Minibinder substitutions against a xylose isomerase-like TIM barrel protein

The target was a xylose isomerase-like TIM barrel domain-containing protein from Bacillaceae.

Target sequence: MSIRVGTAPDSWGIWFPDDPKQVSWQQCLNEMKEAGYKTLELGPWGYFPTDPIKLKEELSKRDLELIATTLMTDIVFINDFQLIYKTLDKILSLQCHFSSAKYLVLIDGMYTDLFTGDRIARKKLNDDEWNQMIANIKKIVDYVKARLDIQVVFHPHAETHVETEEEIERLLKDIDLDLCLDTGHHMYSGGDPITFIQKHKDRIKYLHLKDCNKSIREKIKENDWAFAQGVQSGVMCDPESGDVDFVQLTKTLERIQYAGEAVVEQDMYPAPADAPFKIAKQTLDYFKKIGLVE

Starting binder sequence: MEVRVVRSEEEAVEYAAELLRRHGKPVAIYQYSPDVFRVFHASAPGGSYYADLNPYLVLDPKDSRGDVPEDILRRWRELLRR

Modelled complex:
């Protein structure tokens, strides 16, 4: 019938652990609680407290549960793959203290610079590079499985090497790995997230609920805007105001009996200090009205 | 935001020196690939992300008089070849 919907620090304009333009982690957690959310994804390492005792205390005070951690890393072109393991050690050392956190969301590195838009890596992988990506994802999954009883879910993402439906279909064929499907990035990359979720229901275990304004997406293409500029222009917009049909998504999730996790995640960097709370509360109210959330 | 992506080490060093002279703040050079460099202030948004991703070079203005010292470049090049 309905699903549990959490939130993420991205919806408060949080992209980095150490940016003075971002609200404090205390304000973010307080507002998550006040808006009515019960679960959250960790977001960028170092924004929320990294001491597991401290983080557990701060979440418990607010009746919040951690359901996932996040790793965005250059899977294909990283100079030293051991850096990925080093980062995983930090994340898993925290995550093992949270029995509710059953997922690690894995995201590939972008082929463009987030702020300048310059191409920084090959956009389309040749077959050898693709096979190397698959091998590297397998190494990450095996490393995590050897250490903690959690599931890695792969998050296809705009301006990464797995962004279009064609690329996602190839990934699903080439590796036994389930997805975190982001409805906003999926639409941003030319796909139909609702049809895709129905087609691949057995491979989707986690959702990022994100709206997308197709009209602004076309302006990004026309003007060759960097991703950060597109976000500032509102391409990842308030749920209900964009082109992702959340009413139809709700019906589709009921039909397939979706039992995975979900979070609202809106890219809003930088965010006006007082905007995220209003939007987060309105979004949860909207999802309740359409029957997505109880 | 003063960030530039450039296509050679020479361009990276030239822009890093310019930023050091203009602002007197630490400047970072991160290498995405053999021919692609990101030059920015170390305190800029996302700077800590690049610092964790070896190789990463931070140029402190107290160690430079508006230029990048050659011995620092030599050490950085050695790290990149590993």
């Amino acid at each position: 019938m309905s699903i549990r919907v959490g939130t993420a620090p991205d919806s408060w304009g949080i992209w980095f652990p150490d940016d003075p333009k971002q609200v404090s982690w205390q304000q973010c957690l307080n507002e998550m609680k006040e808006a009515g959310y019960k679960t959250l994804e960790l977001g960028p390492w170092g924004y929320f407290p990294t001491d597991p005792i401290k983080l557990k205390e701060e979440l418990s005070k607010r009746d919040l549960e951690l359901i996932a951690t996040t790793l965005m890393t250059d899977i294909v072109f990283i100079n030293d793959f051991q850096l990925i393991y080093k980062t995983l050690d930090k994340i898993l050392s925290l995550q093992c203290h949270f029995s509710s956190a059953k997922y690690l969301v894995l995201i590939d590195g972008m082929y463009t610079d987030l702020f300048t838009g310059d191409r920084i890596a090959r956009k389309k992988l040749n077959d050898d590079e693709w096979n190397q990506m698959i091998a590297n994802i397998k190494k990450i999954v095996d490393y995590v499985k050897a250490r903690l009883d959690i599931q890695v879910v792969f998050h296809p993402h705009a301006e990464t090497h797995v962004e279009t439906e064609e690329e996602i279909e190839r990934l699903l064929k080439d590796i036994d790995l389930d997805l975190c499907l982001d409805t906003g990035h999926h639409m941003y990359s030319g796909g139909d997230p609702i049809t895709f979720i129905q087609k691949h229901k057995d491979r989707i275990k986690y959702l990022h609920l994100k709206d997308c304004n197709k009209s602004i997406r076309e302006k990004i293409k026309e003007n060759d805007w960097a991703f950060a500029q597109g976000v500032q222009s509102g391409v990842m917009c308030d749920p209900e105001s964009g082109d992702v049909d959340f009413v139809q998504l709700t019906k589709t999730l009921e039909r397939i009996q979706y039992a995975g996790e979900a979070v609202v995640e809106q890219d809003m960097y930088p965010a006006p200090a007082d905007a995220p709370f209003k939007i987060a509360k309105q979004t949860l109210d909207y999802f309740k009205k359409i029957g997505l959330v109880e | 935001m003063e960030v530039r992506v450039v296509r050679s080490e020479e361009e990276a060093v030239e822009y890093a020196a310019e930023l050091l002279r203009r602002h007197g703040k630490p400047v970072a050079i991160y290498q995405y690939s053999p021919d692609v460099f990101r030059v920015f202030h170390a305190s800029a948004p996302g700077g800590s992300y690049y610092a964790d991703l070896n190789p990463y070079l931070v140029l402190d203005p107290k160690d430079s008089r508006g230029d990048v010292p050659e011995d620092i470049l030599r050490r950085w090049r050695e790290l990149l070849r590993r």

All structures and binding outcomes described here were predicted computationally rather than measured.

The first round applied Met1Ile/Tyr32Ile/Ser48Tyr to the starting binder, and computed binding went down sharply. Originally, binder Met1 rested against target Phe115, and loop residue Ser48 hydrogen-bonded to target Asp18. Tyr32, on the binder's second strand, hydrogen-bonded to target Asp113 and lay against Ile120. The variant could not be placed reliably. Isoleucine cannot make the tyrosine's hydrogen bond, which may have contributed.

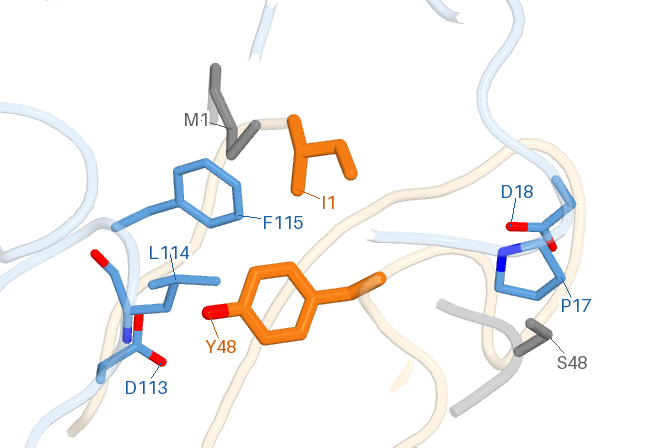
Ser48Tyr and Met1Ile on the earlier pose near target Asp18 and Phe115, with old side chains gray, new ones orange and target residues blue. Throughout, dashed lines are the polar contacts of just the one model drawn; some don't hold up in repeat predictions, and the text doesn't count them.

Asp35Gly, also made on the starting design, gave a large predicted loss. This binder loop residue had no stable contact with the target, so contacts do not explain why the variant lacked a dependable pose. Glycine may have loosened the turn between the second and third strands.

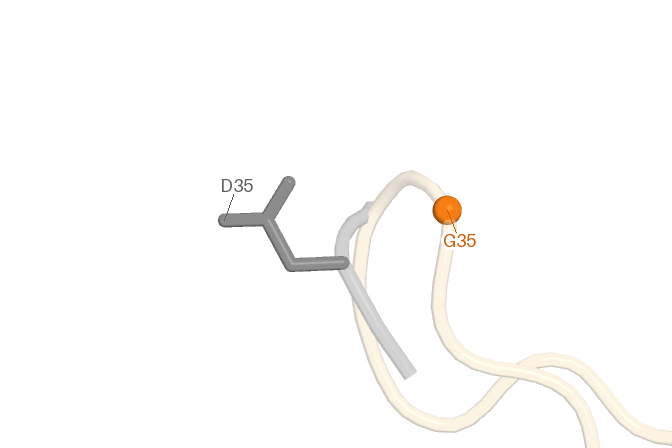
Asp35Gly, with no target residue close enough to show.

Tyr32Val/Pro45Trp/Gly46Val ranked far worse than the start. In the binder loop, Pro45 had leaned on target Phe16 and Asp19, while Gly46 grazed target Phe16 and Asp18. No convincing complex emerged afterward. Bulkier residues could have distorted this loop, and valine at position 32 offered no hydroxyl to target Asp113.

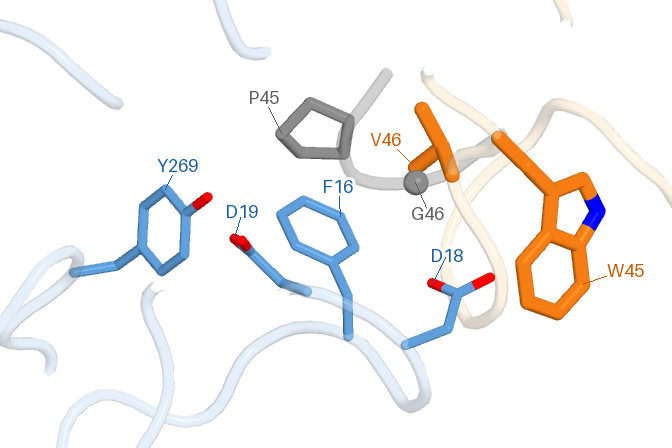
Pro45Trp and Gly46Val on the earlier pose, beside target Phe16, Asp18 and Asp19.

Ala44Glu/Arg75Glu/Leu79Ala was superior by the score and became the current lead. Binder position 44 lies in a loop and the other two in the second helix. None held a steady target contact before or after, leaving the gain unexplained by the interface.

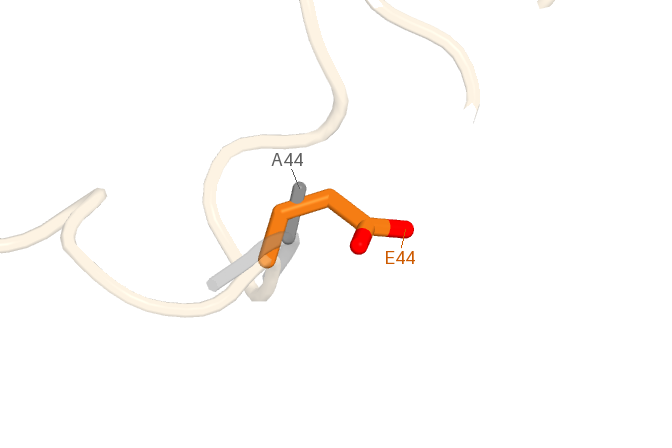
Ala44Glu, with no target residue within drawing distance.

Arg38Leu/Gly47Leu/Ser48Asp was predicted to be strongly deleterious relative to the new lead. Arg38, on the binder's third strand, had formed a salt bridge with target Asp113, and binder Gly47 and Ser48 had met target Asp18. The variant's placement was uncertain. Removing a positive charge and adding a negative one plausibly suited these acidic partners poorly.

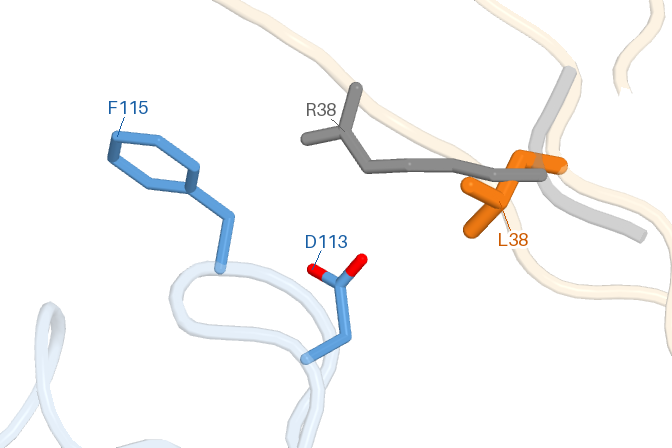
Arg38Leu on the earlier pose, with target Asp113 and Phe115.

With Asp52Gly, computed binding went up, and the substitution was kept. The binder's loop aspartate had only brushed target Leu83 and Lys90, and glycine made no lasting contact, but the pose shifted. Binder Pro45 exchanged target Asp19 for Phe115, binder Gly47 gained a backbone hydrogen bond with target Leu114, and binder Tyr49 reached target Trp15. The bond from binder Ser48 to target Asp18 disappeared. Glycine's flexibility may have let the loop settle against a more hydrophobic surface.

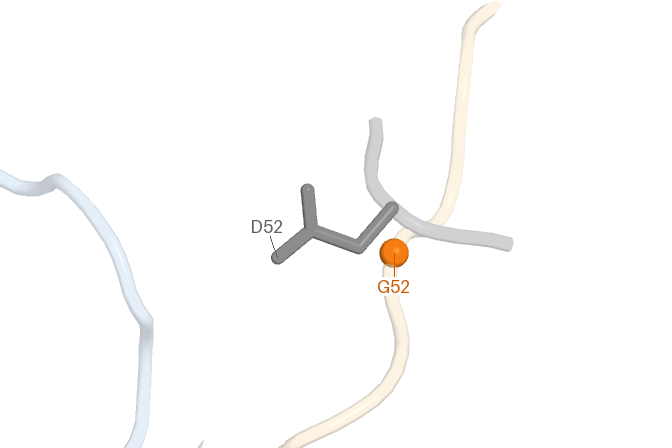
Asp52Gly, with the old binder laid onto the new pose and no target residue near enough to draw.

Ser33Arg/Gly47Pro/Leu59Val ranked better and became the current lead. On the binder's second strand, Arg33 lay against target Phe77, where serine had made no steady contact. Binder Pro47, lacking an amide hydrogen, gave up the backbone bond to target Leu114, and position 59 on the fourth strand remained without a target partner. Binder Tyr49 also gained target Phe16, and binder Asn54 hydrogen-bonded to the backbone of target Asn79. Arginine suits an aromatic neighbor, although this round did not isolate its contribution.

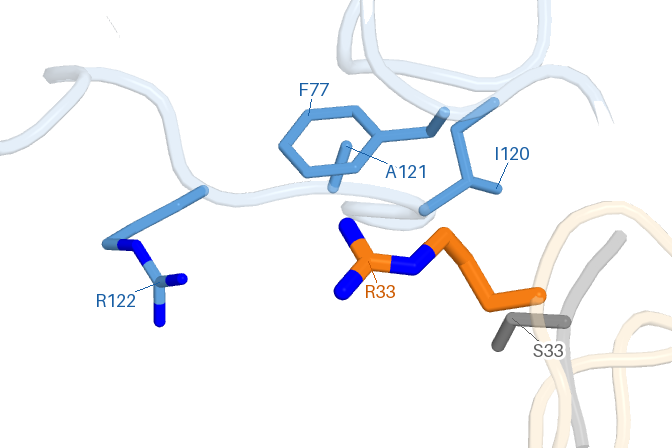
Ser33Arg with target Phe77, Ile120, Ala121 and Arg122.

Arg33Met/Val36Ile/Pro45Ile was far inferior by the score. Binder Met33 kept target Phe77 and added Ala121, and binder Ile36 on the third strand still met target Ile120. Binder Ile45, however, lost proline's contacts with target Phe16 and Phe115. The pose moved, breaking binder Tyr49's hydrogen bond to target His157 and separating binder Tyr50 from target Gly43 and Pro44. Proline's rigidity may have helped position these tyrosines.

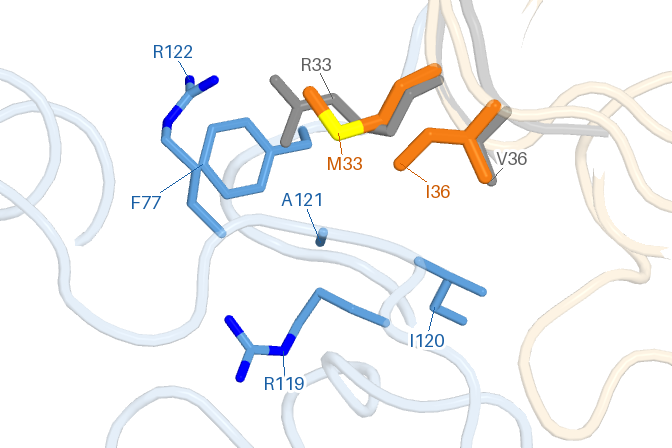
Arg33Met and Val36Ile near target Phe77, Ile120 and Ala121.

Val5Ile/Tyr32Gln/Asn54Asp produced a large predicted loss. Ile5, on the binder's first strand, kept target Asp118 but lost Asp113. Binder Gln32 no longer hydrogen-bonded to that same Asp113, and binder Asp54 only skimmed target Asn79. Binder Leu53 also left target Ile78, Leu83 and Ile84. A new salt bridge from binder Glu44 to target Lys21 apparently could not compensate.

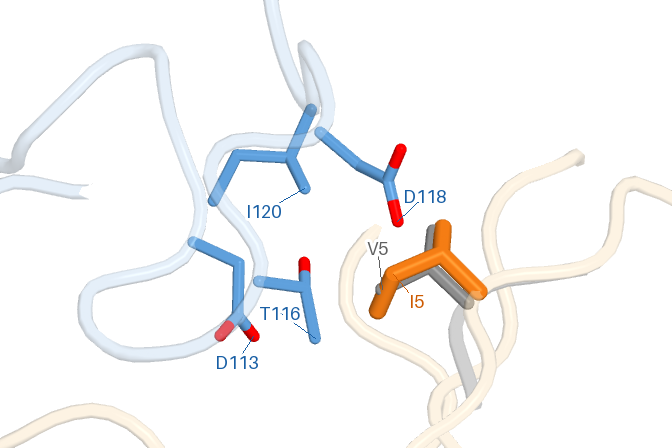
Val5Ile among target Asp113, Thr116, Asp118 and Ile120.

Tyr32Met alone ranked far worse than the current lead. Methionine preserved the contact with target Ile120 but not the hydrogen bond to target Asp113, and binder Asn54 came away from target Asn79. This suggests that hydrophobic contact is insufficient here, and that tyrosine's ring holds its hydroxyl where the aspartate can accept a bond.

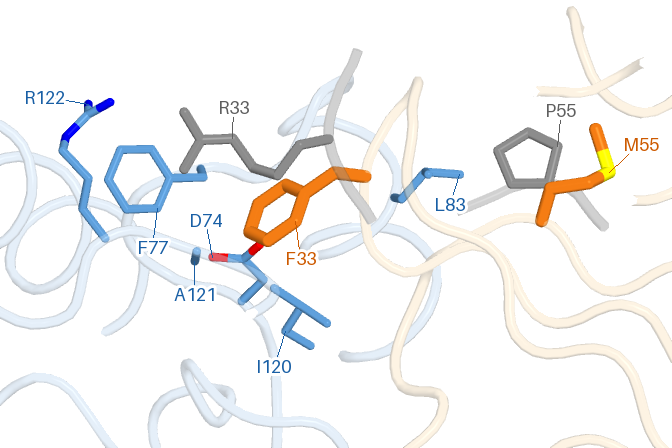
Arg33Phe and Pro55Met near target Phe77, Leu83 and Ile120.



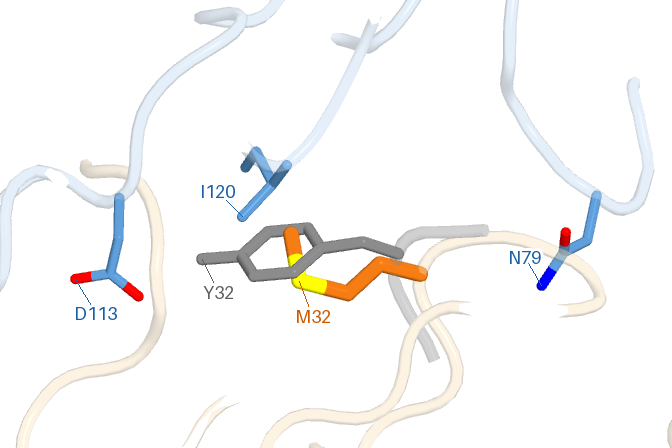
Tyr32Met with target Asn79, Asp113 and Ile120.

Arg33Glu sent computed binding steeply down. Where arginine had rested on target Phe77, glutamate left no trustworthy pose. Since neutral serine had been tolerated earlier, the negative charge may have mattered beyond the loss of that contact.

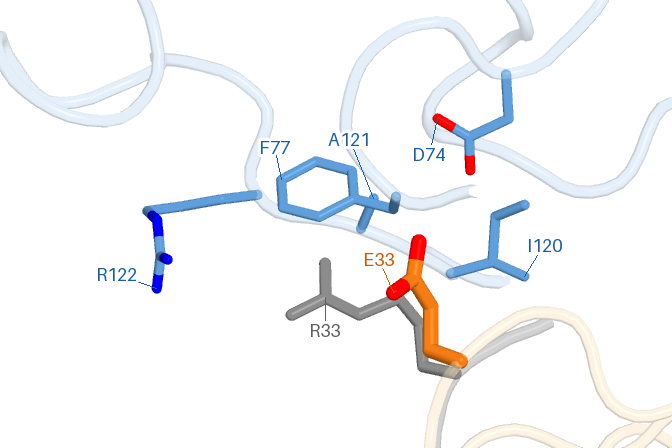
Arg33Glu on the earlier pose, near target Asp74, Phe77 and Arg122.

Val36Phe/Leu53Met/Leu80Val was predicted to be strongly deleterious. Binder Phe36 still met target Ile120, and helix position 80 still just brushed target Asn79. In the binder loop, Met53 retained target Thr73 and Ile78 but traded Leu83 and Ile84 for Thr87. Binder Arg7 also lost its hydrogen bond to the backbone of target Arg119. Branched leucine may fit its hydrophobic patch better, or the larger phenylalanine may have displaced its neighbors.

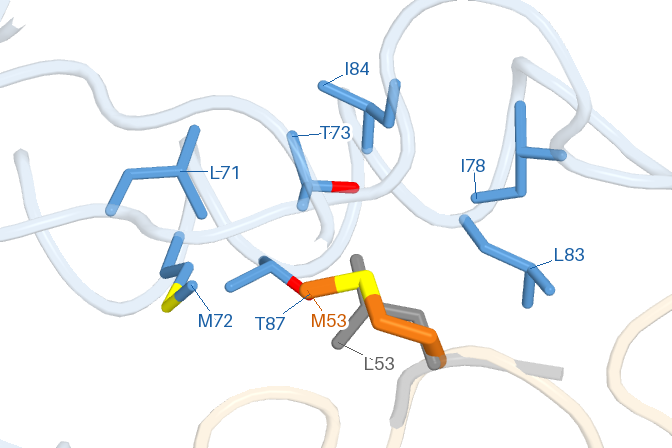
Leu53Met among target Thr73, Ile78, Leu83, Ile84 and Thr87.

Tyr49Trp was predicted to be neutral and was not carried forward. Both rings at this binder loop position contacted target Trp15, Phe16, Met72, Leu114 and His157. Tryptophan lost target Met110 and the hydrogen bond to His157 but reached Phe227, so the changes may have offset each other.

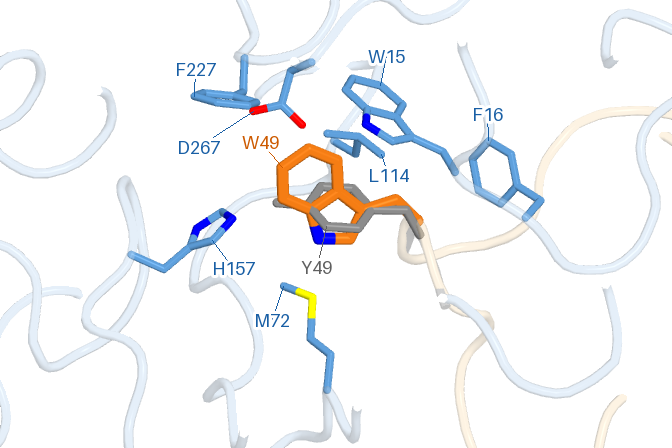
Tyr49Trp with target Trp15, Phe16, His157 and Phe227.

Gln31Val/Tyr49Leu/Asn54Phe ranked worse than the current lead. Binder Leu49 kept target Trp15, Met72 and Leu114 but lost Phe16, Met110 and His157. Binder Phe54 lay against target Asp74 instead of bonding to Asn79, and strand position 31 lost its faint contact with target Asn79. A less well filled pocket and missing hydrogen bonds are both plausible causes.

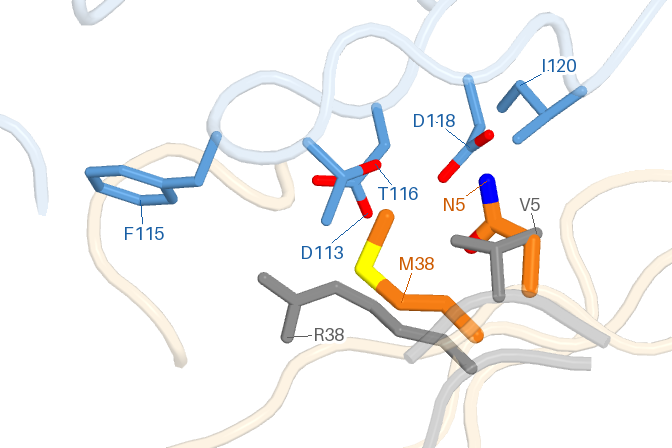
Val5Asn and Arg38Met on the earlier pose, near target Asp113 and Asp118.



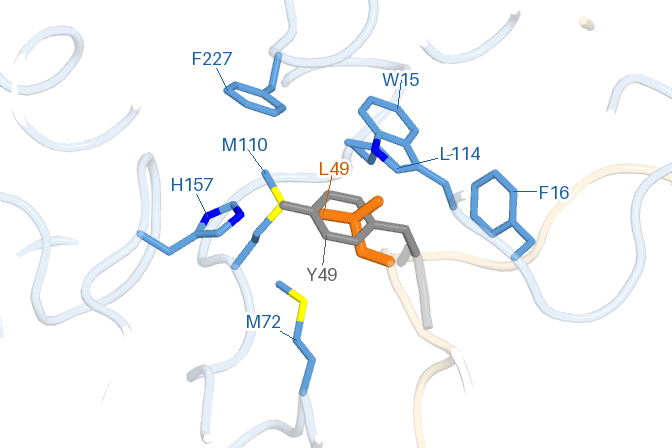
Tyr49Leu with target Trp15, Phe16, Met72, Met110 and His157.

Two earlier rounds on this same lead had replaced binder Arg38. Arg33Phe/Arg38Asn/Pro55Met, tried just before Tyr32Met, was far inferior by the score, as was Val5Asn/Arg38Met/Pro47Val, tried just after Tyr49Trp. Neither gave a reliable complex. Both loop prolines had only grazed the target, whereas binder Arg33 had met target Phe77 and binder Val5 target Asp113 and Asp118. Losing the salt bridge to target Asp113 is a plausible shared cause.

Arg82His left computed binding essentially unchanged, and the current lead stood. Either side chain at the binder's C-terminus made only glancing contact with target Asp80, consistent with a peripheral position.

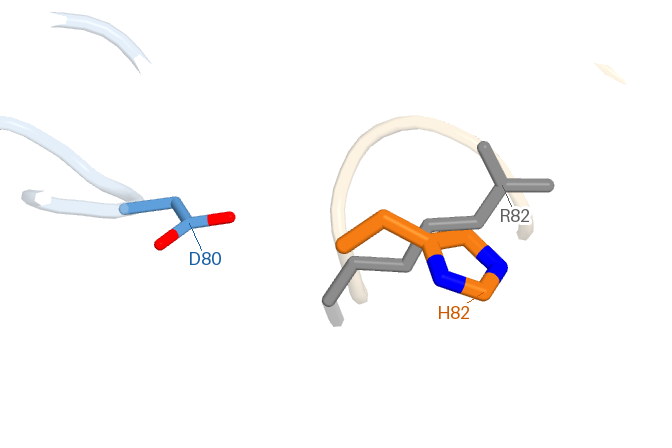
Arg82His beside target Asp80.

The best design overall came from the seventh round and carried Ser33Arg/Ala44Glu/Gly47Pro/Asp52Gly/Leu59Val/Arg75Glu/Leu79Ala. It ranked far better than the start, with a confidently predicted interface.

Final binder sequence: MEVRVVRSEEEAVEYAAELLRRHGKPVAIYQYRPDVFRVFHASEPGPSYYAGLNPYLVVDPKDSRGDVPEDILREWREALRR

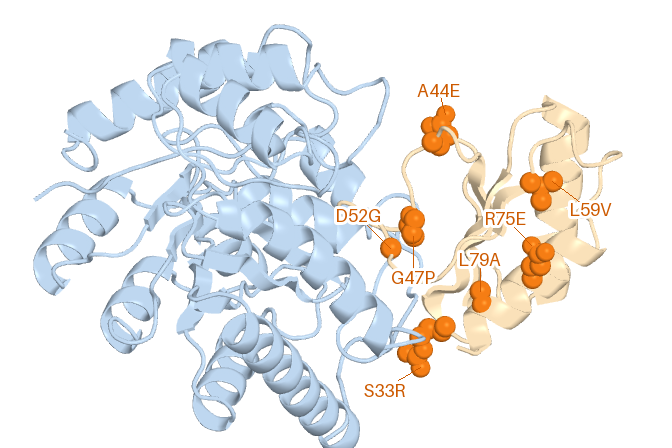
The final complex, with the target pale blue, the binder pale orange and side chains that differ from the start as orange spheres.

The predictions favor a binder that meets target Asp113 with both a tyrosine at position 32 and an arginine at 38, although Arg38 was never changed alone. Around these, binder Val5 and Val36 supply compact packing, Arg7 bonds to the target backbone, and Arg33 covers target Phe77. In the binder loop, the predictions favor Pro45 against target Phe16 and Phe115, a large aromatic at 49, glycine at 52, leucine at 53 and a hydrogen-bonding asparagine at 54. Binder Tyr50, never varied, adds modelled hydrogen bonds to target Asp10 and the Trp15 backbone. They disfavor replacing binder Tyr32, placing a negative charge at 33 or glycine at 35, and combinations that remove Arg38 or Pro45.